Researcher: A phenylalanine on one of the target's loops sits among several nanobody side chains. The target is a lipocalin/cytosolic fatty-acid binding domain-containing protein from pithoviruses.

Target sequence: MSSVFLPSDYQGSWFEIGKYPVFYESFGPTCAYSVADYRYNRGEGGYINVLNTCYNQSGEAVNSILGIARPKNDLGQFKLHFFPESFAPYPTNPGDSSYNVLWTDYDNFSFVSDDDKRSFYVLSRKKDLSAQDYAFIRQKTVELGFNPSRLQYNFPPPPENPGVIGVR

Starting nanobody: QVQLQESGGGLVQAGGSLRLSCAASGSILSILAMGWYRQAPGKEREQVAGINVFDFPSYADSVKGRFTISRDNDTVYLQMNSLKPEDTAVYYCAALGPGSDDPDRPPLYWGQGTQVTVSS

Predicted structure:
């Protein structure tokens, strides 16, 4: 971000509204939606506990992954480590990634990418978004230098052709 | 280092209940997950239940619906209801957290264990 990032205001729950598509999700269990839960801790130079949870259509958690985000600076750029979903040691590690908050107002939306700008995520405090909210998401995506037509939404936006459903 | 102190084990009749406690202390500042393993005589140690820093629980299939894990700060509880003789084991508290040179592979810390014996 261009201003100082406030981790304490960023903590809590975020619904993943949309993202650029990823290859491996096409082969794994399908999430109906995902929630990221963040908890900020001031110890050890500051860090964020991360829980990403996959929910099915019934709203049941079907998978989760636990992580730690350590700040690289005070501008919302983090090094993100993911750990086993259970507390038992596991034979594989998902590895490191970068987590960069491009823009957030803390109370509604967050727009996130990596160092290489190859991923793009739109997070929201709420999952039930208005047409105006989706218009804001598209506009902000362009302002941040990303292509909104590449976003895959986890929740249906307003129809692009509003007369099509139930009308001939 | 993390130190784990279990309590609450004992002898109980089948169908009875026990509540185990585990308190974590030491130099660890972030415990990512805590929970319980058990080991019956002559058997391998198996995961029973876990709870992460977000209070999200997980359970072995063999205990689902009978056992409930909960957390209060750095103390984890295992409420064990409808106990069966096959639940007889040493129950070990375990914790996952940073405290090694490799942040990608945090160590799993262990308590000394508490005996649970379920008589028929």
């Amino acid at each position: 971000m261009s201003s100082v990032f406030l981790p304490s205001d960023y903590q809590g729950s975020w619904f993943e509204i949309g993202k650029y598509p990823v290859f491996y999700e096409s082969f794994g269990p399908t999430c109906a939606y995902s929630v990221a839960d963040y908890r900020y801790n001031r110890g050890e130079g500051g860090y964020i506990n991360v829980l990403n949870t996959c929910y099915n259509q019934s709203g049941e958690a079907v998978n989760s992954i636990l992580g730690i985000a350590r700040p690289k600076n005070d501008l919302g750029q983090f090094k993100l480590h993911f750990f086993p979903e259970s507390f038992a040691p596991y034979p594989t590690n998902p590895g490191d990634s970068s987590y960069n908050v491009l823009w957030t107002d803390y109370d509604n939306f967050s727009f996130v990418s990596d160092d290489d700008k190859r991923s793009f995520y739109v997070l929201s405090r709420k999952k039930d978004l208005s047409a105006q909210d989706y218009a804001f998401i598209r506009q902000k995506t362009v302002e941040l230098g990303f292509n909104p037509s590449r976003l895959q939404y986890n929740f249906p936006p307003p129809p692009e052709n509003p007369g099509v459903i139930g009308v001939r | 280092q993390v130190q784990l102190q279990e309590s609450g084990g004992g002898l109980v009749q089948a169908g009875g209940s026990l509540r185990l406690s585990c308190a974590a202390s030491g130099s660890i500042l972030s415990i990512l997950a805590m929970g319980w393993y058990r080991q019956a005589p002559g058997k391998e140690r198996e995961q029973v239940a876990g709870i992460n820093v977000f209070d999200f629980p997980s359970y072995a299939d063999s205990v689902k619906g009978r056992f409930t894990i909960s957390r209060d700060n750095d103390t984890v509880y295992l409420q064990m209801n409808s106990l069966k003789p096959e639940d007889t084991a040493v129950y070990y508290c375990a914790a996952l957290g940073p405290g090694s040179d490799d942040p990608d592979r945090p160590p799993l810390y262990w308590g000394q264990g508490t005996q649970v014996t379920v008589s028929s």

Modeller: That is target F87, numbering each chain sequentially rather than by an antibody scheme. Every structure and outcome here is computed, and none rests on a binding measurement.

Researcher: Is F56L, in the binder's CDR2, an upgrade?

Modeller: Yes, a predicted upgrade. F56 lies against target L51 and A61, while leucine keeps only L51. A smaller hydrophobic group seems sufficient here, though the contacts don't explain the gain. This mutant becomes the running best.

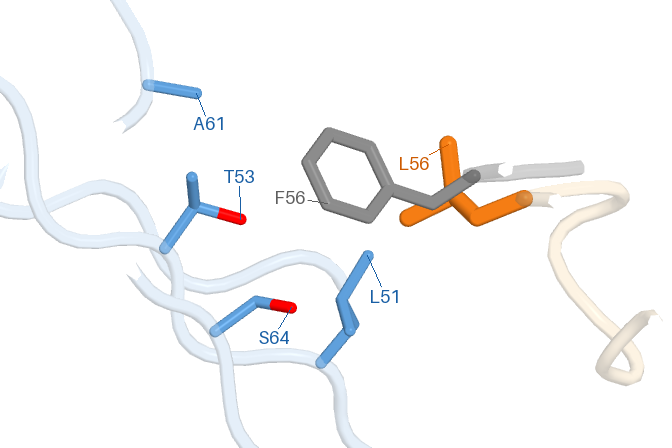
F56L near target L51 and A61, with the old side chain gray, the new one orange and target residues blue. Throughout, dashed lines are the polar contacts of just the one model drawn; some don't hold up in repeat predictions, and the text doesn't count them.

Researcher: True or false: G97R, P98A and P103D together in CDR3 would boost affinity.

Modeller: True, predicted affinity goes up. Where glycine had no lasting contact, R97 forms a salt bridge with target E44. A98 settles against target I68, which proline only grazed, while D103 gives up the proline's backbone hydrogen bond to target H81. Binder G99 also gains a backbone hydrogen bond to target R70. The charge pairing plausibly helps, but no edit is isolated. All three carry forward.

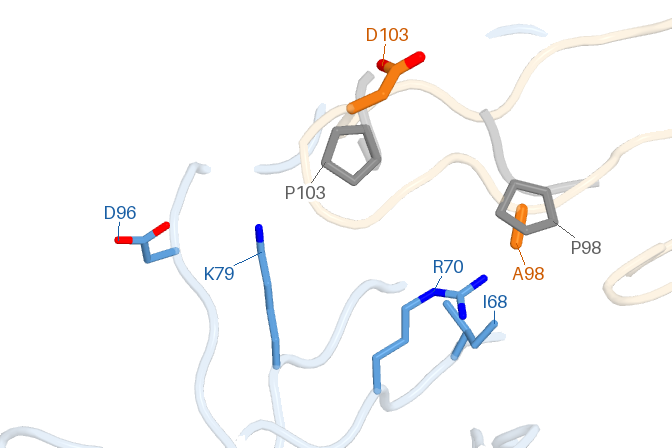
P98A and P103D with target I68, R70, K79 and D96.

Researcher: Would I regret ordering S30V, F54Y and D104E together?

Modeller: Probably; modelled binding gets worse. In CDR1, S30 hydrogen-bonds to target E44 and, through its backbone, Y47; valine merely rests against both. Y54 keeps the phenylalanine's contacts and adds hydrogen bonds to the backbone of target D37 and N49. E104 gains a salt bridge with target K79. Losing the serine's bonds, along with contacts from binder L29 and V53, may outweigh those additions.

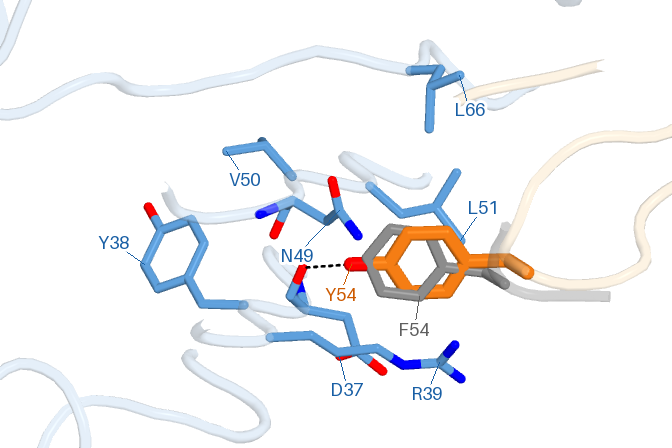
F54Y among target D37, R39, N49, V50, L51 and L66.

Researcher: Is M34G, in CDR1, an upgrade?

Modeller: No, a large predicted downgrade, with no reliable placement on the target. M34 only brushes target F87, so direct contact explains little. This position usually points into an antibody domain's core, and glycine may remove support for the binding loops.

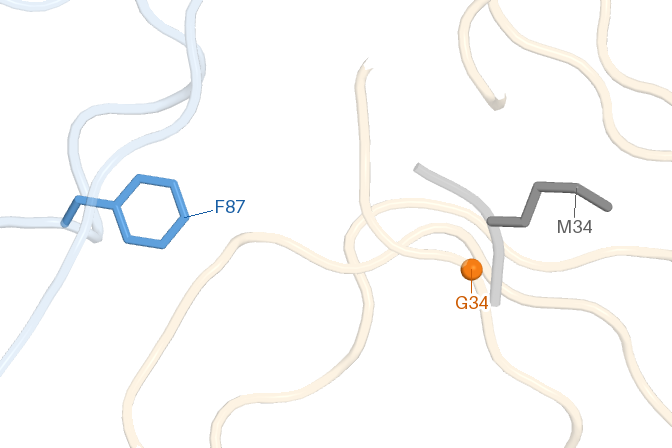
M34G beside target F87.

Researcher: True or false: D101W in CDR3 would raise affinity.

Modeller: False; predicted affinity stays about level. Aspartate hardly reaches target K79, whereas tryptophan spreads across R70, K79 and H81. Meanwhile binder P106 loses target F83, so the exchange may cancel out. The running best keeps D101.

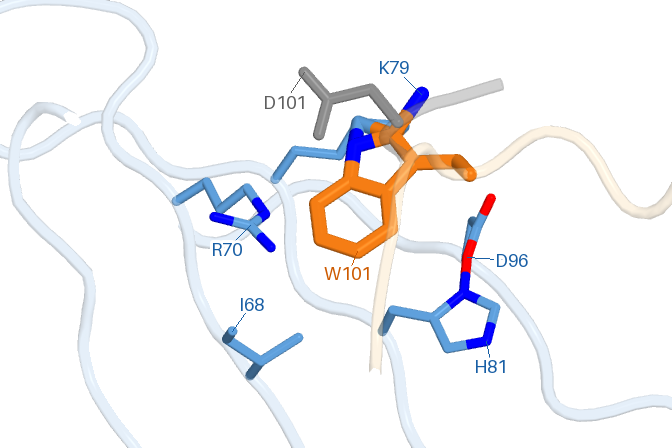
D101W near target R70, K79 and H81, with the old binder laid onto the new pose.

Researcher: Are L32I, F54I and G99N, one in each CDR, a combination I'd regret?

Modeller: Very likely; predicted binding is far worse, and the complex has no trustworthy arrangement. Beforehand, binder L32 touches target F83, G99 bonds through its backbone to R70, and F54 covers D37, R39, N49, V50, L51 and L66. Isoleucine may fill that broad patch less well than a flat ring, but any of the edits could be responsible.

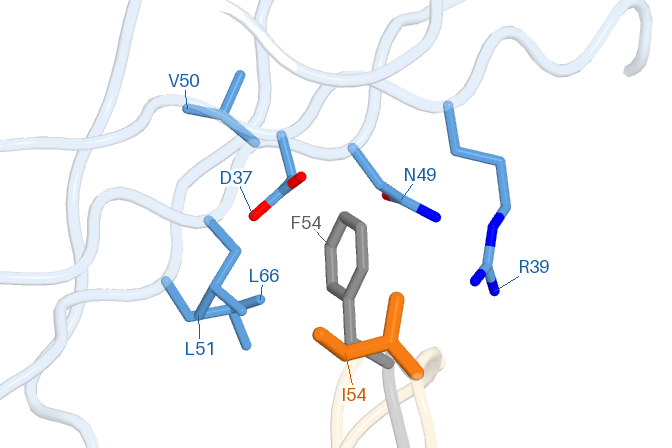
F54I laid onto the earlier design's pose, among target D37, R39, N49, L51 and L66.

Researcher: Is S100P, in CDR3, an upgrade?

Modeller: Yes, a large one in the predictions. Serine has no persistent partner, but proline nestles against target E44 and R70. Binder L29, L32 and N52 gain contact with target G43, I68 and L66 respectively, although G99 loses its bond to R70. Proline restricts the backbone, which may hold CDR3 in a shape that seats the other loops too. This is the new running best.

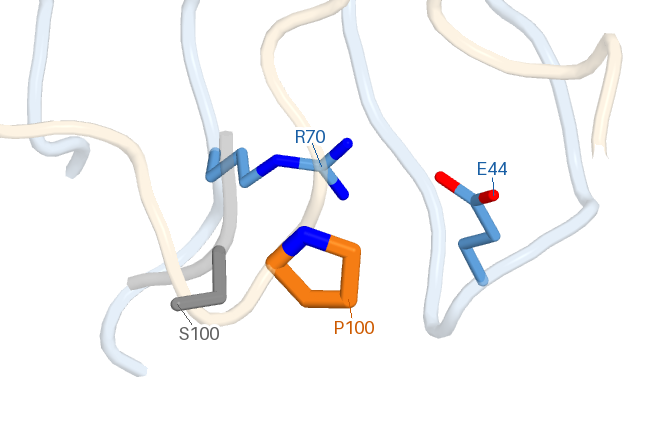
S100P beside target E44 and R70.

Researcher: True or false: combining A33N, N52M and P100V would strengthen binding.

Modeller: False; computed affinity falls sharply, and no dependable pose emerges. In the running best, A33 of CDR1 meets target F87, N52 of CDR2 meets L66, and P100 meets E44 and R70. Asparagine puts a larger, polar group by the aromatic ring and methionine needs more room, but their effects can't be separated from the proline's removal.

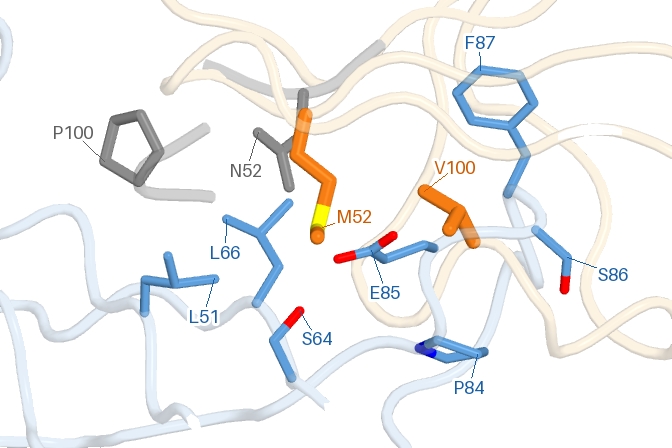
P100V and N52M laid onto the earlier design's pose, with target residues including L51, L66 and F87.

Researcher: Would I regret P100V alone?

Modeller: Very probably; modelled binding is much worse. Valine keeps target E44 but loses R70, and binder S30 loses its backbone bond to target Y47. Valine is close to proline in size and also nonpolar, so the ring's shape and backbone constraint seem to be what matters.

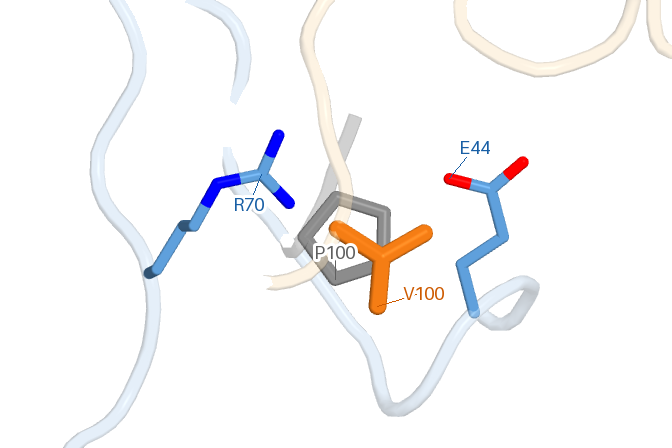
P100V beside target E44 and R70.

Researcher: Does S30E count as an upgrade?

Modeller: No, a predicted downgrade. By now binder S30 hydrogen-bonds to both target E44 and R70. Glutamate makes a salt bridge with R70 and keeps the backbone bond to Y47, but brings negative charge close to E44. Binder A98 loses target I68 and R70, and P100 loses E44, though G99 and D102 pick up R70. A small neutral hydroxyl appears better suited to sitting between opposite charges.

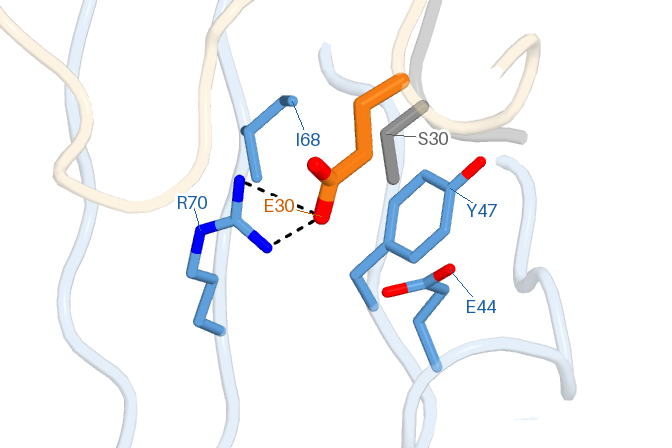
S30E among target E44, Y47, I68 and R70.

Researcher: True or false: L29A in CDR1 would boost affinity.

Modeller: False; affinity is predicted to stay much the same. Leucine touches target G43 and E44, and alanine retains E44, suggesting that the extra bulk contributes little. L29 stays.

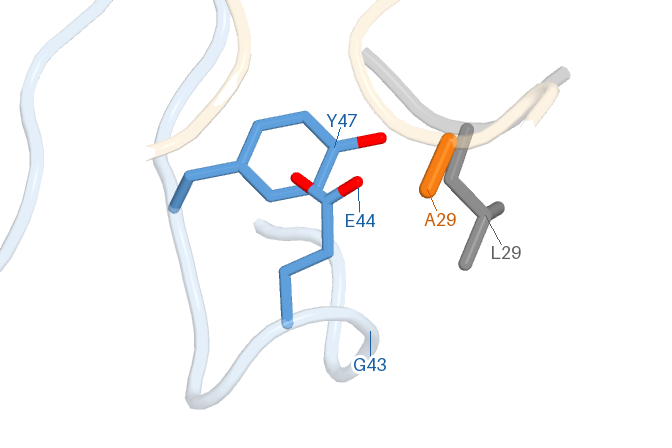
L29A near target G43, E44 and Y47.

Researcher: Is L32Q with A98S and P100L an order I'd regret?

Modeller: Most likely; predicted binding drops steeply. Binder L32 lies against hydrophobic target L66, I68 and F83, and polar glutamine keeps only F83. S98, like alanine, touches target I68 and bonds to R70. L100 just skims target E44 and R70. Both the weakened hydrophobic cluster and the missing proline are plausible causes.

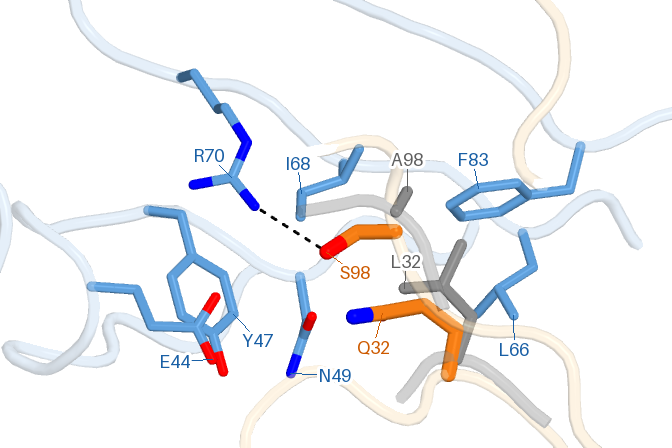
L32Q and A98S with target residues including L66, I68, R70 and F83.

Researcher: Do S30N, L56R and L96R add up to an upgrade?

Modeller: No, a severe predicted downgrade, without a credible docked arrangement. The edits replace the serine bonded to target E44, Y47 and R70, and put charges where binder L56 meets target L51 and binder L96 meets F83. Arginine probably suits those greasy surfaces poorly, though the blame can't be divided.

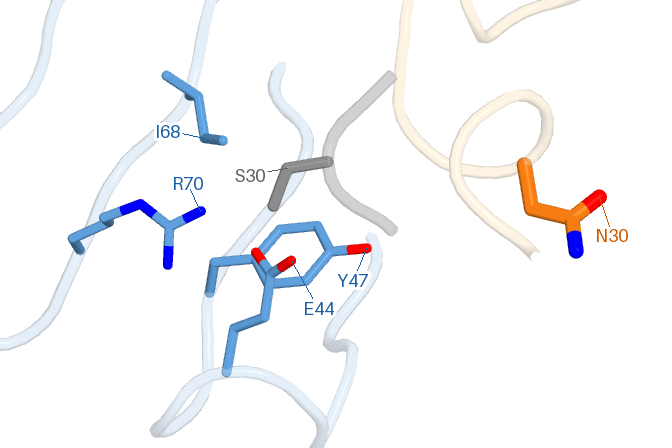
S30N laid onto the earlier design's pose, near target E44, Y47, I68 and R70.

Researcher: True or false: G99D would increase affinity.

Modeller: False; modelled affinity goes down. Glycine lightly touches target E44 and R70, and aspartate only grazes R70, forming no salt bridge. The contacts say little about why; perhaps the turn before binder P100 needs glycine's backbone freedom.

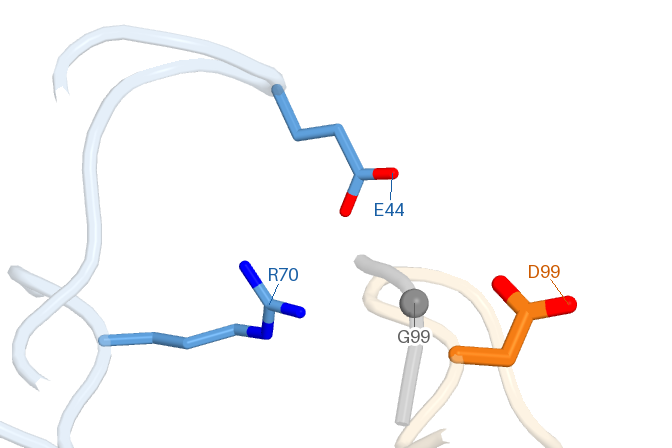
G99D near target E44 and R70.

Researcher: Would I regret G99W, P100N and D103Y together in CDR3?

Modeller: In all likelihood; computed binding is far worse. W99 gains target H81 and F83 and a backbone bond to R70, but N100 lets go of E44 and R70. Y103 swaps faint contacts around target K79 and H81 for a faint one with N93. Binder S30 and A98 lose their backbone bonds, and L32 loses target I68. That fits a loop disturbed by losing its proline, although the edits are confounded.

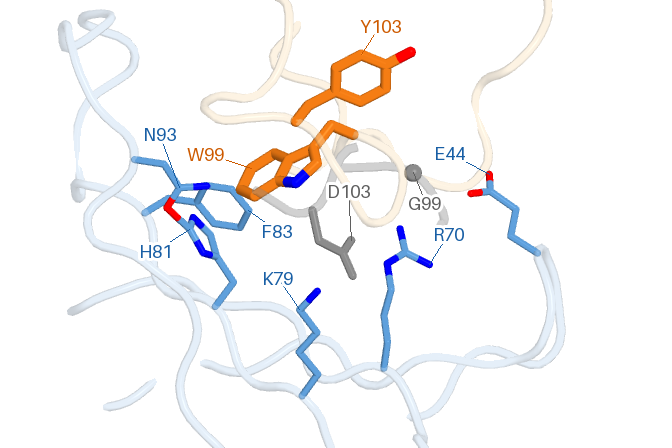
G99W and D103Y with target residues including R70, K79, H81, F83 and N93.

Researcher: Is the set P57V, R97E and L108R an upgrade?

Modeller: No, a large predicted downgrade. Position 57 in CDR2 stays clear of the target either way. E97 loses the arginine's salt bridge with target E44, while R108 in CDR3 replaces a glancing contact with target F87 by a salt bridge to E85. The binder shifts: its S58 bonds to the F87 backbone, and S30 loses all its hydrogen bonds to the target. The charge changes may together draw it away from E44.

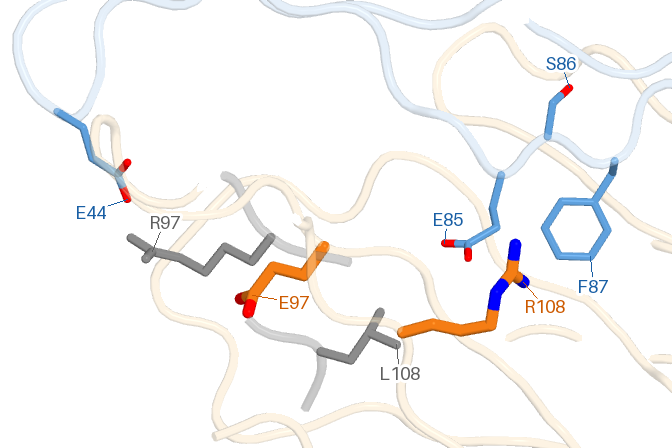
L108R and R97E with target E44, E85, S86 and F87.

Researcher: True or false: G50W in CDR2 would improve affinity.

Modeller: False; predicted affinity is roughly unchanged. Glycine scarcely meets target F87, whereas tryptophan leans on S86 and F87, and framework Q47 gains a bond to the F87 backbone. Binder A33 loses F87, however, so the contacts seem mostly redistributed. The edit isn't kept.

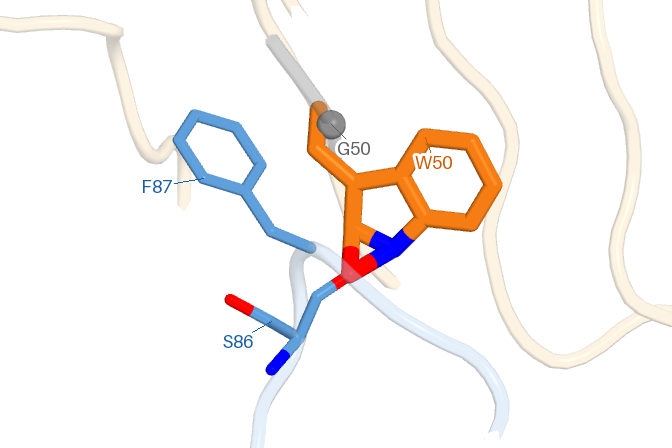
G50W beside target S86 and F87.

Researcher: Which design comes out best overall?

Modeller: The one carrying F56L, G97R, P98A, S100P and P103D. It is predicted to bind far better than the start, with a confidently modelled interface.

Final nanobody: QVQLQESGGGLVQAGGSLRLSCAASGSILSILAMGWYRQAPGKEREQVAGINVFDLPSYADSVKGRFTISRDNDTVYLQMNSLKPEDTAVYYCAALRAGPDDDDRPPLYWGQGTQVTVSS

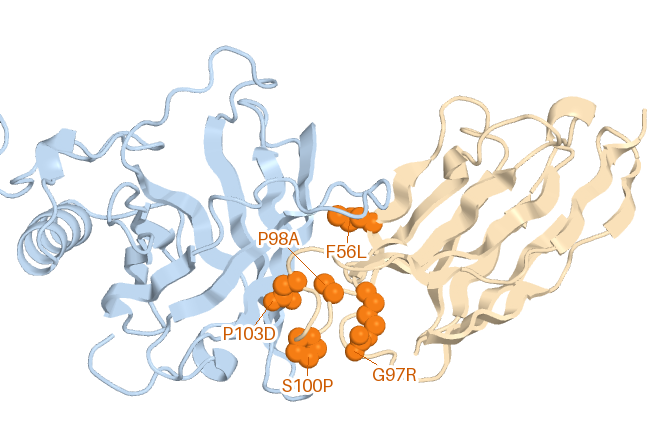
The whole final complex, with the target pale blue, the binder pale orange and side chains that differ from the start as orange spheres.

Researcher: What does this target want from a binder?

Modeller: Around target E44 and R70, the predictions favor proline at binder position 100, the clearest single gain, with glycine at 99 and a small, neutral hydrogen-bonding serine at 30. R97 pairs with E44 and A98 fits against I68, though their support comes from combined edits.

The favored design also covers the target's strands with hydrophobic side chains: binder F54 on the patch around N49 and L51, L56 on L51, L32 on L66, I68 and F83, and L96 and P106 on F83. Binder A33, Y37 and Q47 surround target F87.

The predictions argue against replacing P100, stripping M34 to glycine, or putting acids at 30 or 99, and less directly against reversing the charge at 97 or making the leucines at 32, 56 and 96 polar. Tryptophan at 50 or 101 adds contact without a predicted gain, and position 29 tolerates a smaller side chain.